The surface this binder covers belongs to a Rhodococcus protein, Activator of Hsp90 ATPase homologue 1/2-like C-terminal domain-containing protein. It combines one face of a helix, dotted with glutamates and glycines, with a patch of mostly aromatic side chains from nearby strands and loops. A 76-residue minibinder meets it mainly through two helices.

Target sequence: MDASSSITRTVVVNAPRSAVWAAITDPDKISQWFGQRTSLDLSVGGKAAFTWDEHGTARAVVTEVDEPNTFGFRWAADMDADPVIGNSTLVRFTLSEHASGTELTVVETGFDTLDRDVADQKRAREGNVQGWHAELDELVAYLHGVKA

Starting binder: NIMLIRALQKAYRKNPGDARDLARQYLAYIGIPDDEVTSYDGPTAVLNDDDTVTVDVRVTLNDGDVRDFRFIFPLR

Predicted structure:
């Protein structure tokens, strides 16, 4: 749709696609870069939960699984809420070949569908822009096995 | 916003002395992108006893307007 209602961020990981796929779909591995505890039923309609201990749990429903290429979920914008129409955005990870390993792209859409005013929709988007930057850097570090 | 808090925490842990980067992220979040800022004046980040970080910054915007900001985020 338009760039003001969506996020796109791409990173390149020096790792095979299967390792990157495991890092984004195995709950124990997800917990190394994205939250502190994760549960995930990896099937369309399956439930996911990403927990940051001091902040609560981001609840999600899996929307897309095409191993080892695409993993998507819809997650609630508010902690500890079930994702429903008006309180959630759509996240999609895609993996592709890269000369240096694997290219991972995250796309998040639907900030303009949140049941809040435009200023708050934009704040939600901007917060997640900053967060994806930070969390994907952690993913890359995790997969490279390098301690910052 | 959990994602913003995580980004600020990571930036602070990586470089506690880089208060400008913390200010830049917060200003973008509240609708003042970096390309609208002409200068940052004296940004500070202070770790408080309760494990929060207070950031103070004065910015000059491209239209010459001078603004003061203070924000606080938890490290945990």
């Amino acid at each position: 749709m338009d760039a003001s209602s969506s996020i796109t961020r791409t990173v390149v990981v020096n790792a095979p696609r299967s390792a990157v796929w495991a890092a984004i779909t195995d709950p124990d591995k997800i917990s190394q870069w994205f939250g502190q505890r994760t549960s995930l039923d990896l099937s369309v309609g399956g439930k996911a939960a990403f927990t940051w201990d001091e902040h609560g749990t981001a609840r999600a429903v899996v929307t897309e699984v095409d191993e080892p290429n695409t993993f998507g979920f819809r997650w609630a914008a508010d902690m500890d809420a079930d994702p429903v129409i008006g309180n959630s955005t759509l996240v999609r990870f895609t993996l592709s070949e890269h000369a240096s390993g694997t290219e991972l792209t995250v796309v998040e859409t639907g900030f303009d569908t949140l049941d809040r005013d435009v200023a708050d929709q934009k704040r939600a988007r901007e917060g997640n822009v900053q967060g994806w930057h930070a969390e994907l850097d952690e993913l890359v570090a995790y997969l490279h096995g390098v301690k910052a | 916003n959990i994602m913003l808090i995580r980004a600020l925490q990571k930036a602070y842990r990586k470089n506690p002395g880089d208060a400008r980067d913390l200010a830049r992220q917060y200003l973008a979040y509240i609708g003042i992108p970096d390309d609208e800022v002409t200068s940052y004046d004296g940004p500070t980040a202070v770790l408080n006893d309760d494990d929060t970080v207070t950031v103070d910054v004065r910015v000059t915007l491209n239209d010459g307007d001078v603004r003061d900001f203070r924000f606080i985020f938890p490290l945990r």

All structures and binding effects here come from computation, with none measured in the lab. Each mutant is compared with the parent, meaning the best design so far, and every change is in the binder.

## Mutant 1: p.Tyr29Met

On the matter of p.Tyr29Met, predicted binding suffers badly. In the parent, this helix 2 tyrosine rests against target Arg123 and Gly127. With methionine, the binder has no reliable placement. A flat ring may cover the exposed backbone around a glycine better than a flexible chain can.

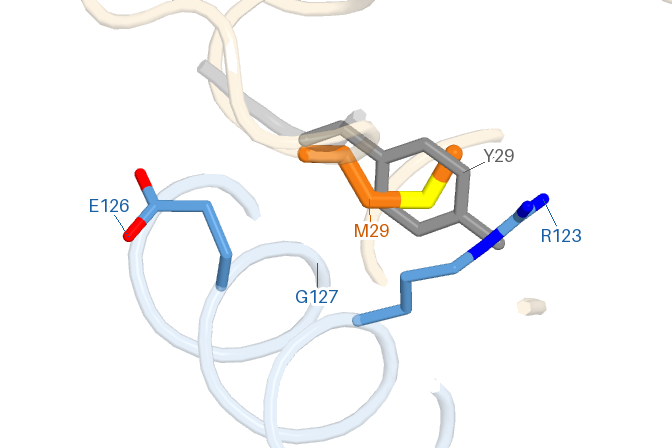
The p.Tyr29Met change, with the old side chain in gray, the new one in orange, and target Arg123, Glu126 and Gly127 in blue. These views use one predicted model apiece and draw its polar contacts as dashes; a bond that most other predictions lack is treated as absent in the text.

## Mutant 2: p.Gln25Met

Set against the parent, p.Gln25Met is predicted to outperform it by a wide margin. Both side chains reach from helix 2 to target Gln130, so the partner stays the same. Methionine may help by covering that spot without burying a polar amide. This mutant becomes the parent.

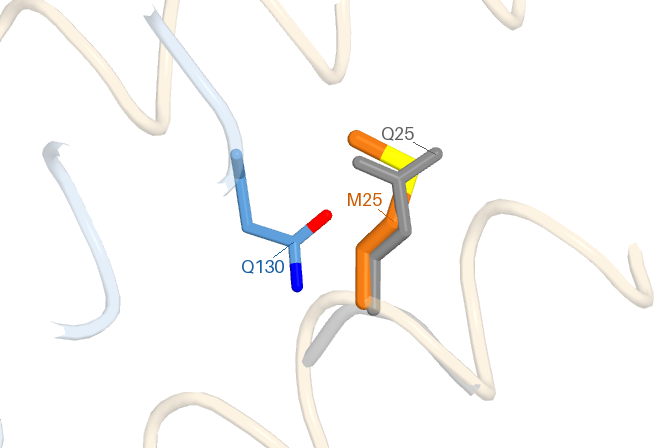
The p.Gln25Met change beside target Gln130.

## Mutant 3: p.Thr52Ser

Let's talk about p.Thr52Ser. It leaves predicted binding about the same. Neither residue keeps steady contact with the target from this spot in strand 3, which probably explains why losing a methyl group matters so little. The parent keeps threonine.

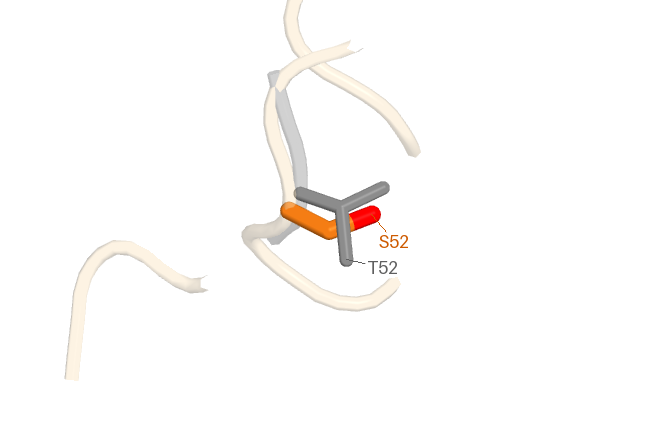
The p.Thr52Ser change, with no target residue close enough to draw.

## Mutant 4: p.Tyr29Leu

For p.Tyr29Leu, the computed binding outlook is negative. Leucine still touches target Arg123 but trades Gly127 for Glu126. Elsewhere, binder Asn1 gains a hydrogen bond to target Asn128, and binder Leu4 reaches target Gly127. These additions apparently fail to make up for the ring.

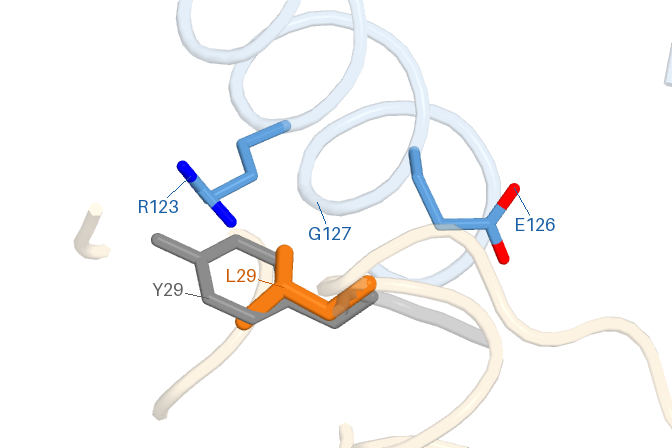
The p.Tyr29Leu change near target Arg123, Glu126 and Gly127.

## Mutant 5: p.Ala28Gly

What happens to predicted binding with p.Ala28Gly is that it goes down. Alanine's methyl group sits against target Glu126, which glycine only grazes, and glycine may also loosen helix 2. The drop comes despite new contacts from binder Asn1 to target Asn128 and binder Pro74 to target His55.

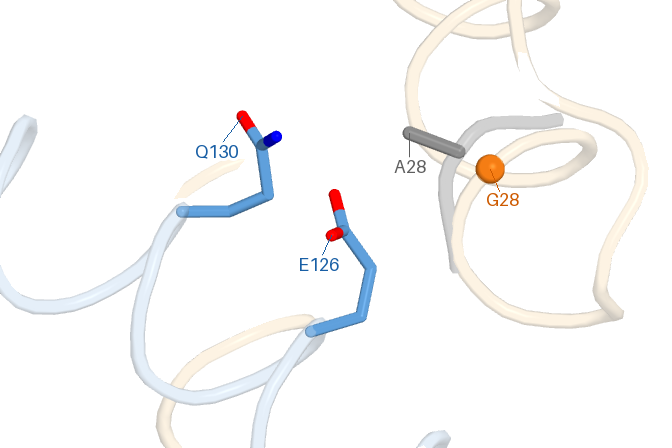
The p.Ala28Gly change with target Glu126 and Gln130.

## Mutant 6: p.Glu36Gln

With p.Glu36Gln, modelled affinity stays roughly where it was. This loop position has no lasting contact with the target in either form, so its charge seems unimportant to binding. The change is not carried forward.

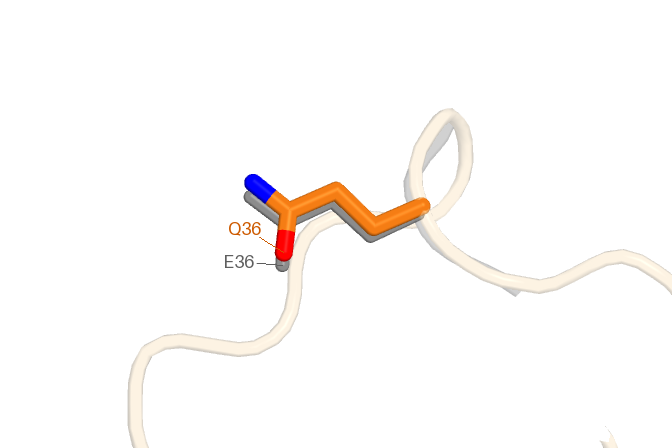
The p.Glu36Gln change, with no target residue within drawing range.

## Mutant 7: p.Ile2Thr and p.Met3Thr

As for p.Ile2Thr with p.Met3Thr, predicted binding suffers severely. These helix 1 positions normally fill the aromatic patch: Ile2 meets target Trp52, His55 and Met79, while Met3 nestles among target Phe34, Trp75, Asn128, Gly131 and Trp132. The mutant cannot be placed with confidence. Threonine is probably too short and polar for such surroundings, though the two effects cannot be separated.

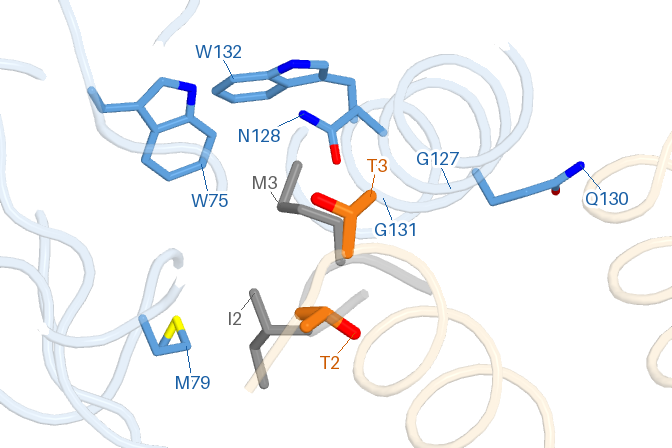
The p.Ile2Thr and p.Met3Thr changes laid onto the parent's pose, near target residues including Trp75, Met79 and Trp132.

## Mutant 8: p.Ala7Leu

Compared with the parent, p.Ala7Leu is predicted to fall far short. The small helix 1 alanine lies against target Gln130, and the leucine version yields no trustworthy complex. The helices likely approach too closely here to admit a larger side chain.

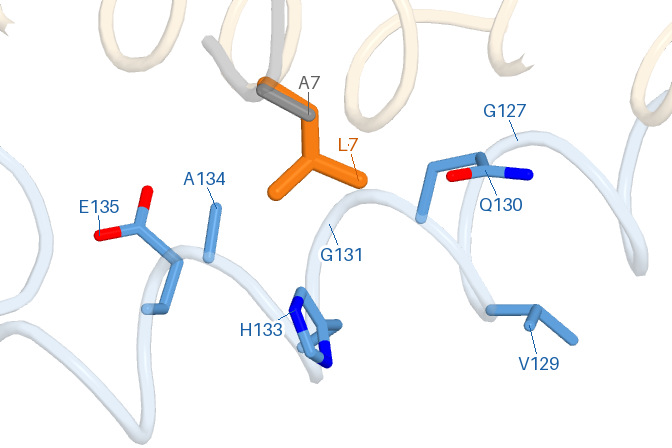
The p.Ala7Leu change laid onto the parent's pose, facing target residues including Gln130, Gly131 and Ala134.

## Mutant 9: p.Arg6Tyr

Let's talk about p.Arg6Tyr. It is expected to hurt binding. From helix 1, arginine leans on target Trp52 and forms a salt bridge with Glu135. Tyrosine merely touches Glu135, so losing the charge pair, the tryptophan contact or both is the likely cost.

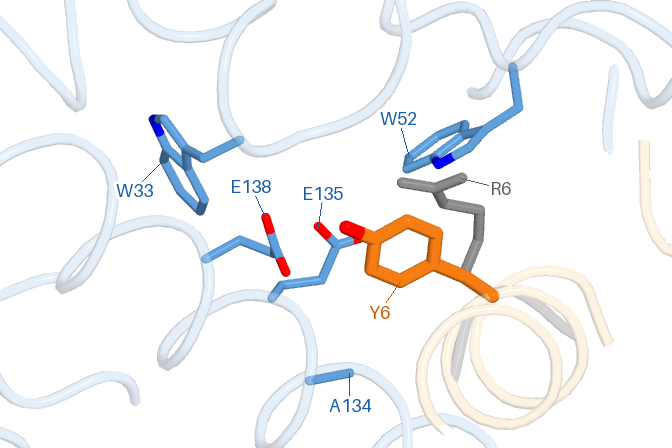
The p.Arg6Tyr change among target residues including Trp52 and Glu135.

## Mutant 10: p.Met3Gln and p.Arg24Trp

The computed binding outlook for p.Met3Gln with p.Arg24Trp is strongly negative. In the parent, Met3 occupies the target's aromatic pocket, while Arg24 on helix 2 only brushes target Gln130. No convincing bound arrangement emerges for the mutant. A polar amide in that pocket is the natural suspect, but the bulky tryptophan may contribute.

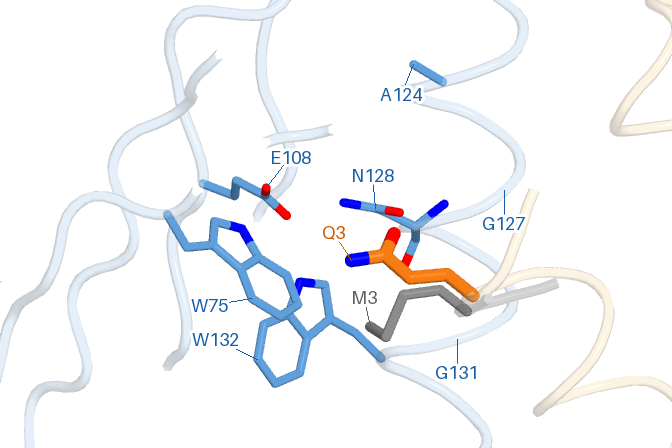
The p.Met3Gln change laid onto the parent's pose, near target residues including Trp75, Asn128 and Trp132.

## Mutant 11: p.Ile2Leu

What happens with p.Ile2Leu is that predicted binding drops. Leucine keeps the same target partners, Trp52, His55 and Met79, but neighboring binder Met3 loses touch with target Phe34. Moving a side chain's branch point may be enough to disturb the fit next door.

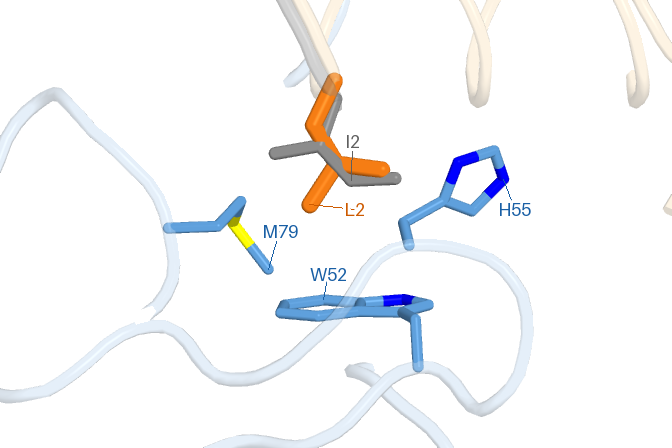
The p.Ile2Leu change against target Trp52, His55 and Met79.

## Mutant 12: p.Ile5Glu

With p.Ile5Glu, the binder's expected affinity falls. Isoleucine on helix 1 lies against target His55, and glutamate replaces that packing with a hydrogen bond. The bond may not repay the cost of drawing a charged group partly out of water.

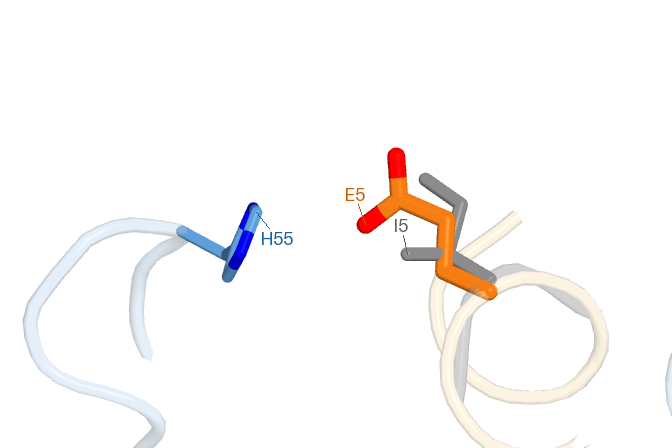
The p.Ile5Glu change beside target His55.

## Mutant 13: p.Met25Phe and p.Ala28Gln

On the matter of p.Met25Phe plus p.Ala28Gln, modelled binding suffers. Phenylalanine keeps methionine's contact with target Gln130, while position 28 leaves target Glu126 to hydrogen bond with Gln130. Binder Arg6 and Pro74 add packing against target Glu135 and His55, respectively. These contacts don't readily explain the decline, and neither change can be singled out.

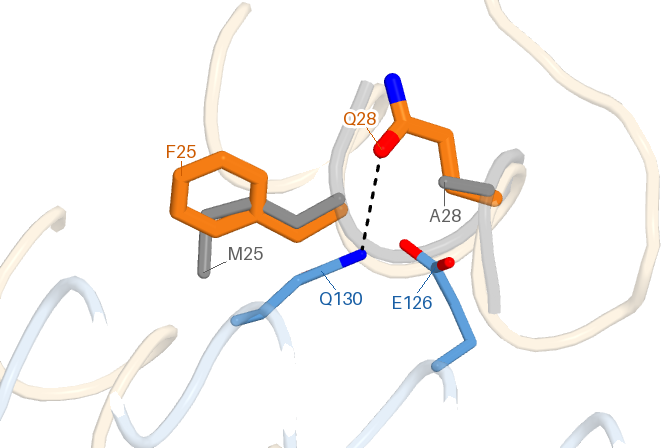
The p.Met25Phe and p.Ala28Gln changes with target Glu126 and Gln130.

## Mutant 14: p.Ile5Asn

Next to the parent, p.Ile5Asn is predicted to underperform. Asparagine hardly reaches target His55, and binder Arg76 loses its backbone hydrogen bond to that histidine, although binder Met25 gains one to target Gln130. Together with the glutamate result, this suggests that His55 is best met by a nonpolar side chain here.

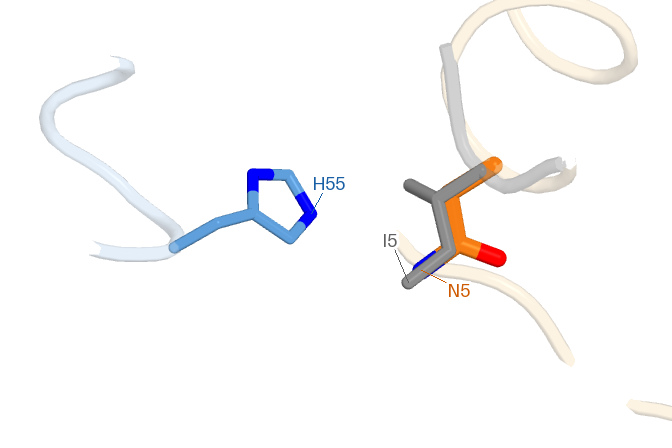
The p.Ile5Asn change beside target His55.

## Mutant 15: p.Tyr29Gly

Let's turn to p.Tyr29Gly. It hurts predicted binding. Glycine makes a backbone-to-backbone hydrogen bond with target Gly127, but the ring's packing is gone, and binder Ala28 loses target Glu126. All three replacements point to a preference for tyrosine, though the contacts don't explain why methionine's setback is the steepest.

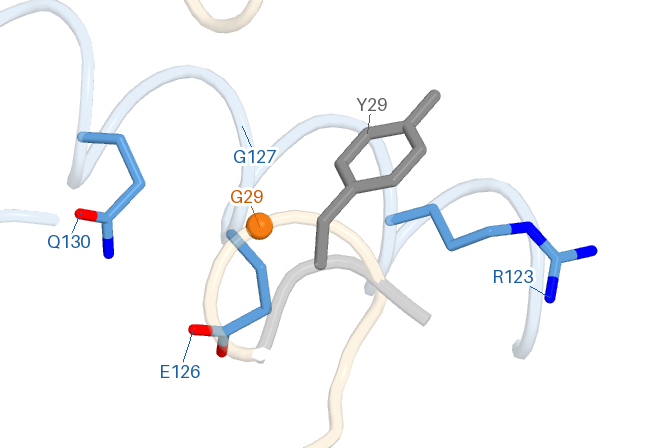
The p.Tyr29Gly change near target Arg123, Glu126, Gly127 and Gln130.

## Mutant 16: p.Leu4Glu

For p.Leu4Glu, the modelled binding outlook is very poor. Leucine on helix 1 presses against target Gln130, whereas glutamate leaves the binder without a dependable docking position. A negative charge is plausibly unwelcome so close to an already acidic target helix.

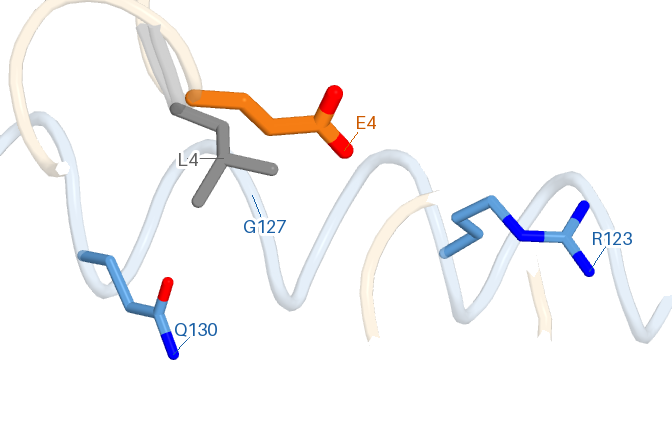
The p.Leu4Glu change laid onto the parent's pose, with target Arg123, Gly127 and Gln130.

## Mutant 17: p.Leu4Phe and p.Leu27Ala

What happens to predicted binding with p.Leu4Phe and p.Leu27Ala is that it goes up sharply. Phenylalanine keeps leucine's contact with target Gln130 and extends to Gly127, while binder Met25 gains a backbone hydrogen bond to target Gln130. Position 27, on helix 2, has no steady target contact before or after. The broader ring is a tempting explanation, but the alanine could also alter how the binder's helices settle. Both changes pass into the new parent.

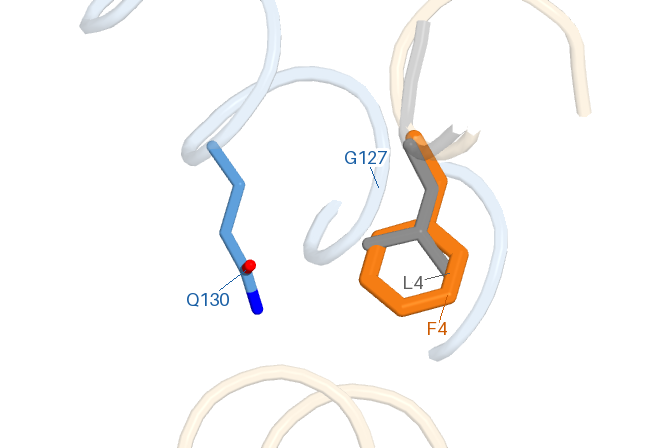
The p.Leu4Phe change against target Gly127 and Gln130.

## Mutant 18: p.Lys10Tyr

With p.Lys10Tyr, predicted affinity rises. Lysine on helix 1 touches target Ala134 and Glu138 and forms a salt bridge with Glu135. Tyrosine gives up that bridge, keeps the other contacts, and adds packing and a hydrogen bond with target Asp137.

Elsewhere, binder Arg13 gains a salt bridge to target Glu138 and binder Met3 reaches target Glu135, while binder Phe4 slips off target Gly127. A ring tipped with a hydroxyl may suit this spot because it can both cover surface and bond to an acid. The change is kept.

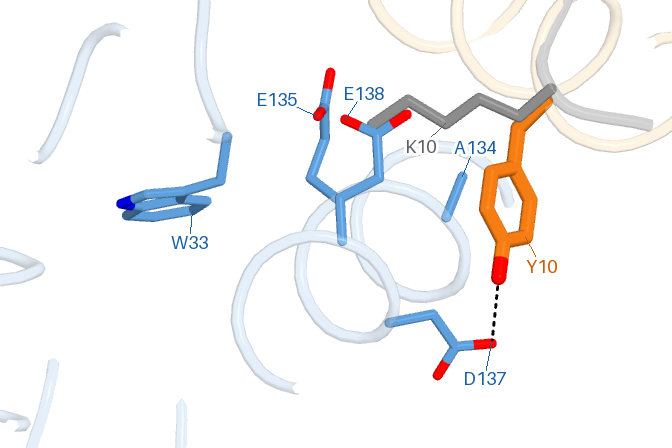
The p.Lys10Tyr change among target residues including Ala134, Asp137 and Glu138.

## What this target wants

The best design overall carries p.Leu4Phe, p.Lys10Tyr, p.Gln25Met and p.Leu27Ala. It is predicted to bind far better than the starting binder, with a confidently modelled interface.

Final binder: NIMFIRALQYAYRKNPGDARDLARMYAAYIGIPDDEVTSYDGPTAVLNDDDTVTVDVRVTLNDGDVRDFRFIFPLR

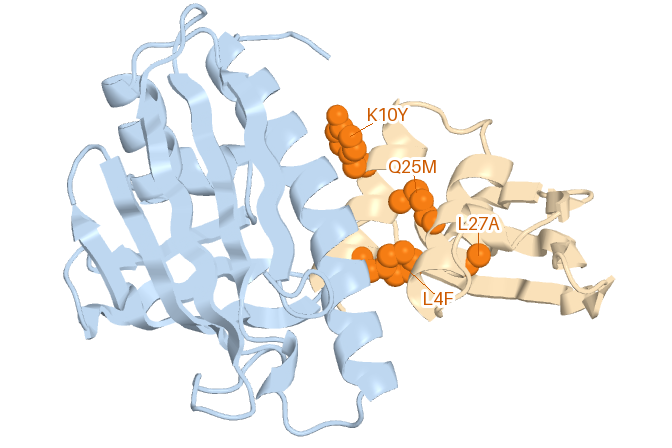
The whole final complex, with the target in pale blue, the binder in pale orange, and side chains that differ from the start as orange spheres.

The predictions favor a hydrophobic start to binder helix 1, with Ile2 and Met3 in the target's aromatic patch and Ile5 against target His55. Facing the target helix, they favor a large nonpolar residue at position 4, with phenylalanine tested only alongside Ala27, and a small alanine at position 7. At that helix's acidic end, binder Arg6, Tyr10 and Arg13 pair with target Glu135, Asp137 and Glu138, respectively. On binder helix 2, the preferred set is nonpolar Met25, compact Ala28 and aromatic Tyr29.

They disfavor polar or charged replacements across binder positions 2 to 5, even a switch to leucine at 2, bulk at 7, glycine at 28, and giving up Arg6 or Tyr29. The changes tried away from the interface make little difference, and a new hydrogen bond is no guarantee of better predicted binding when it comes at the expense of packing.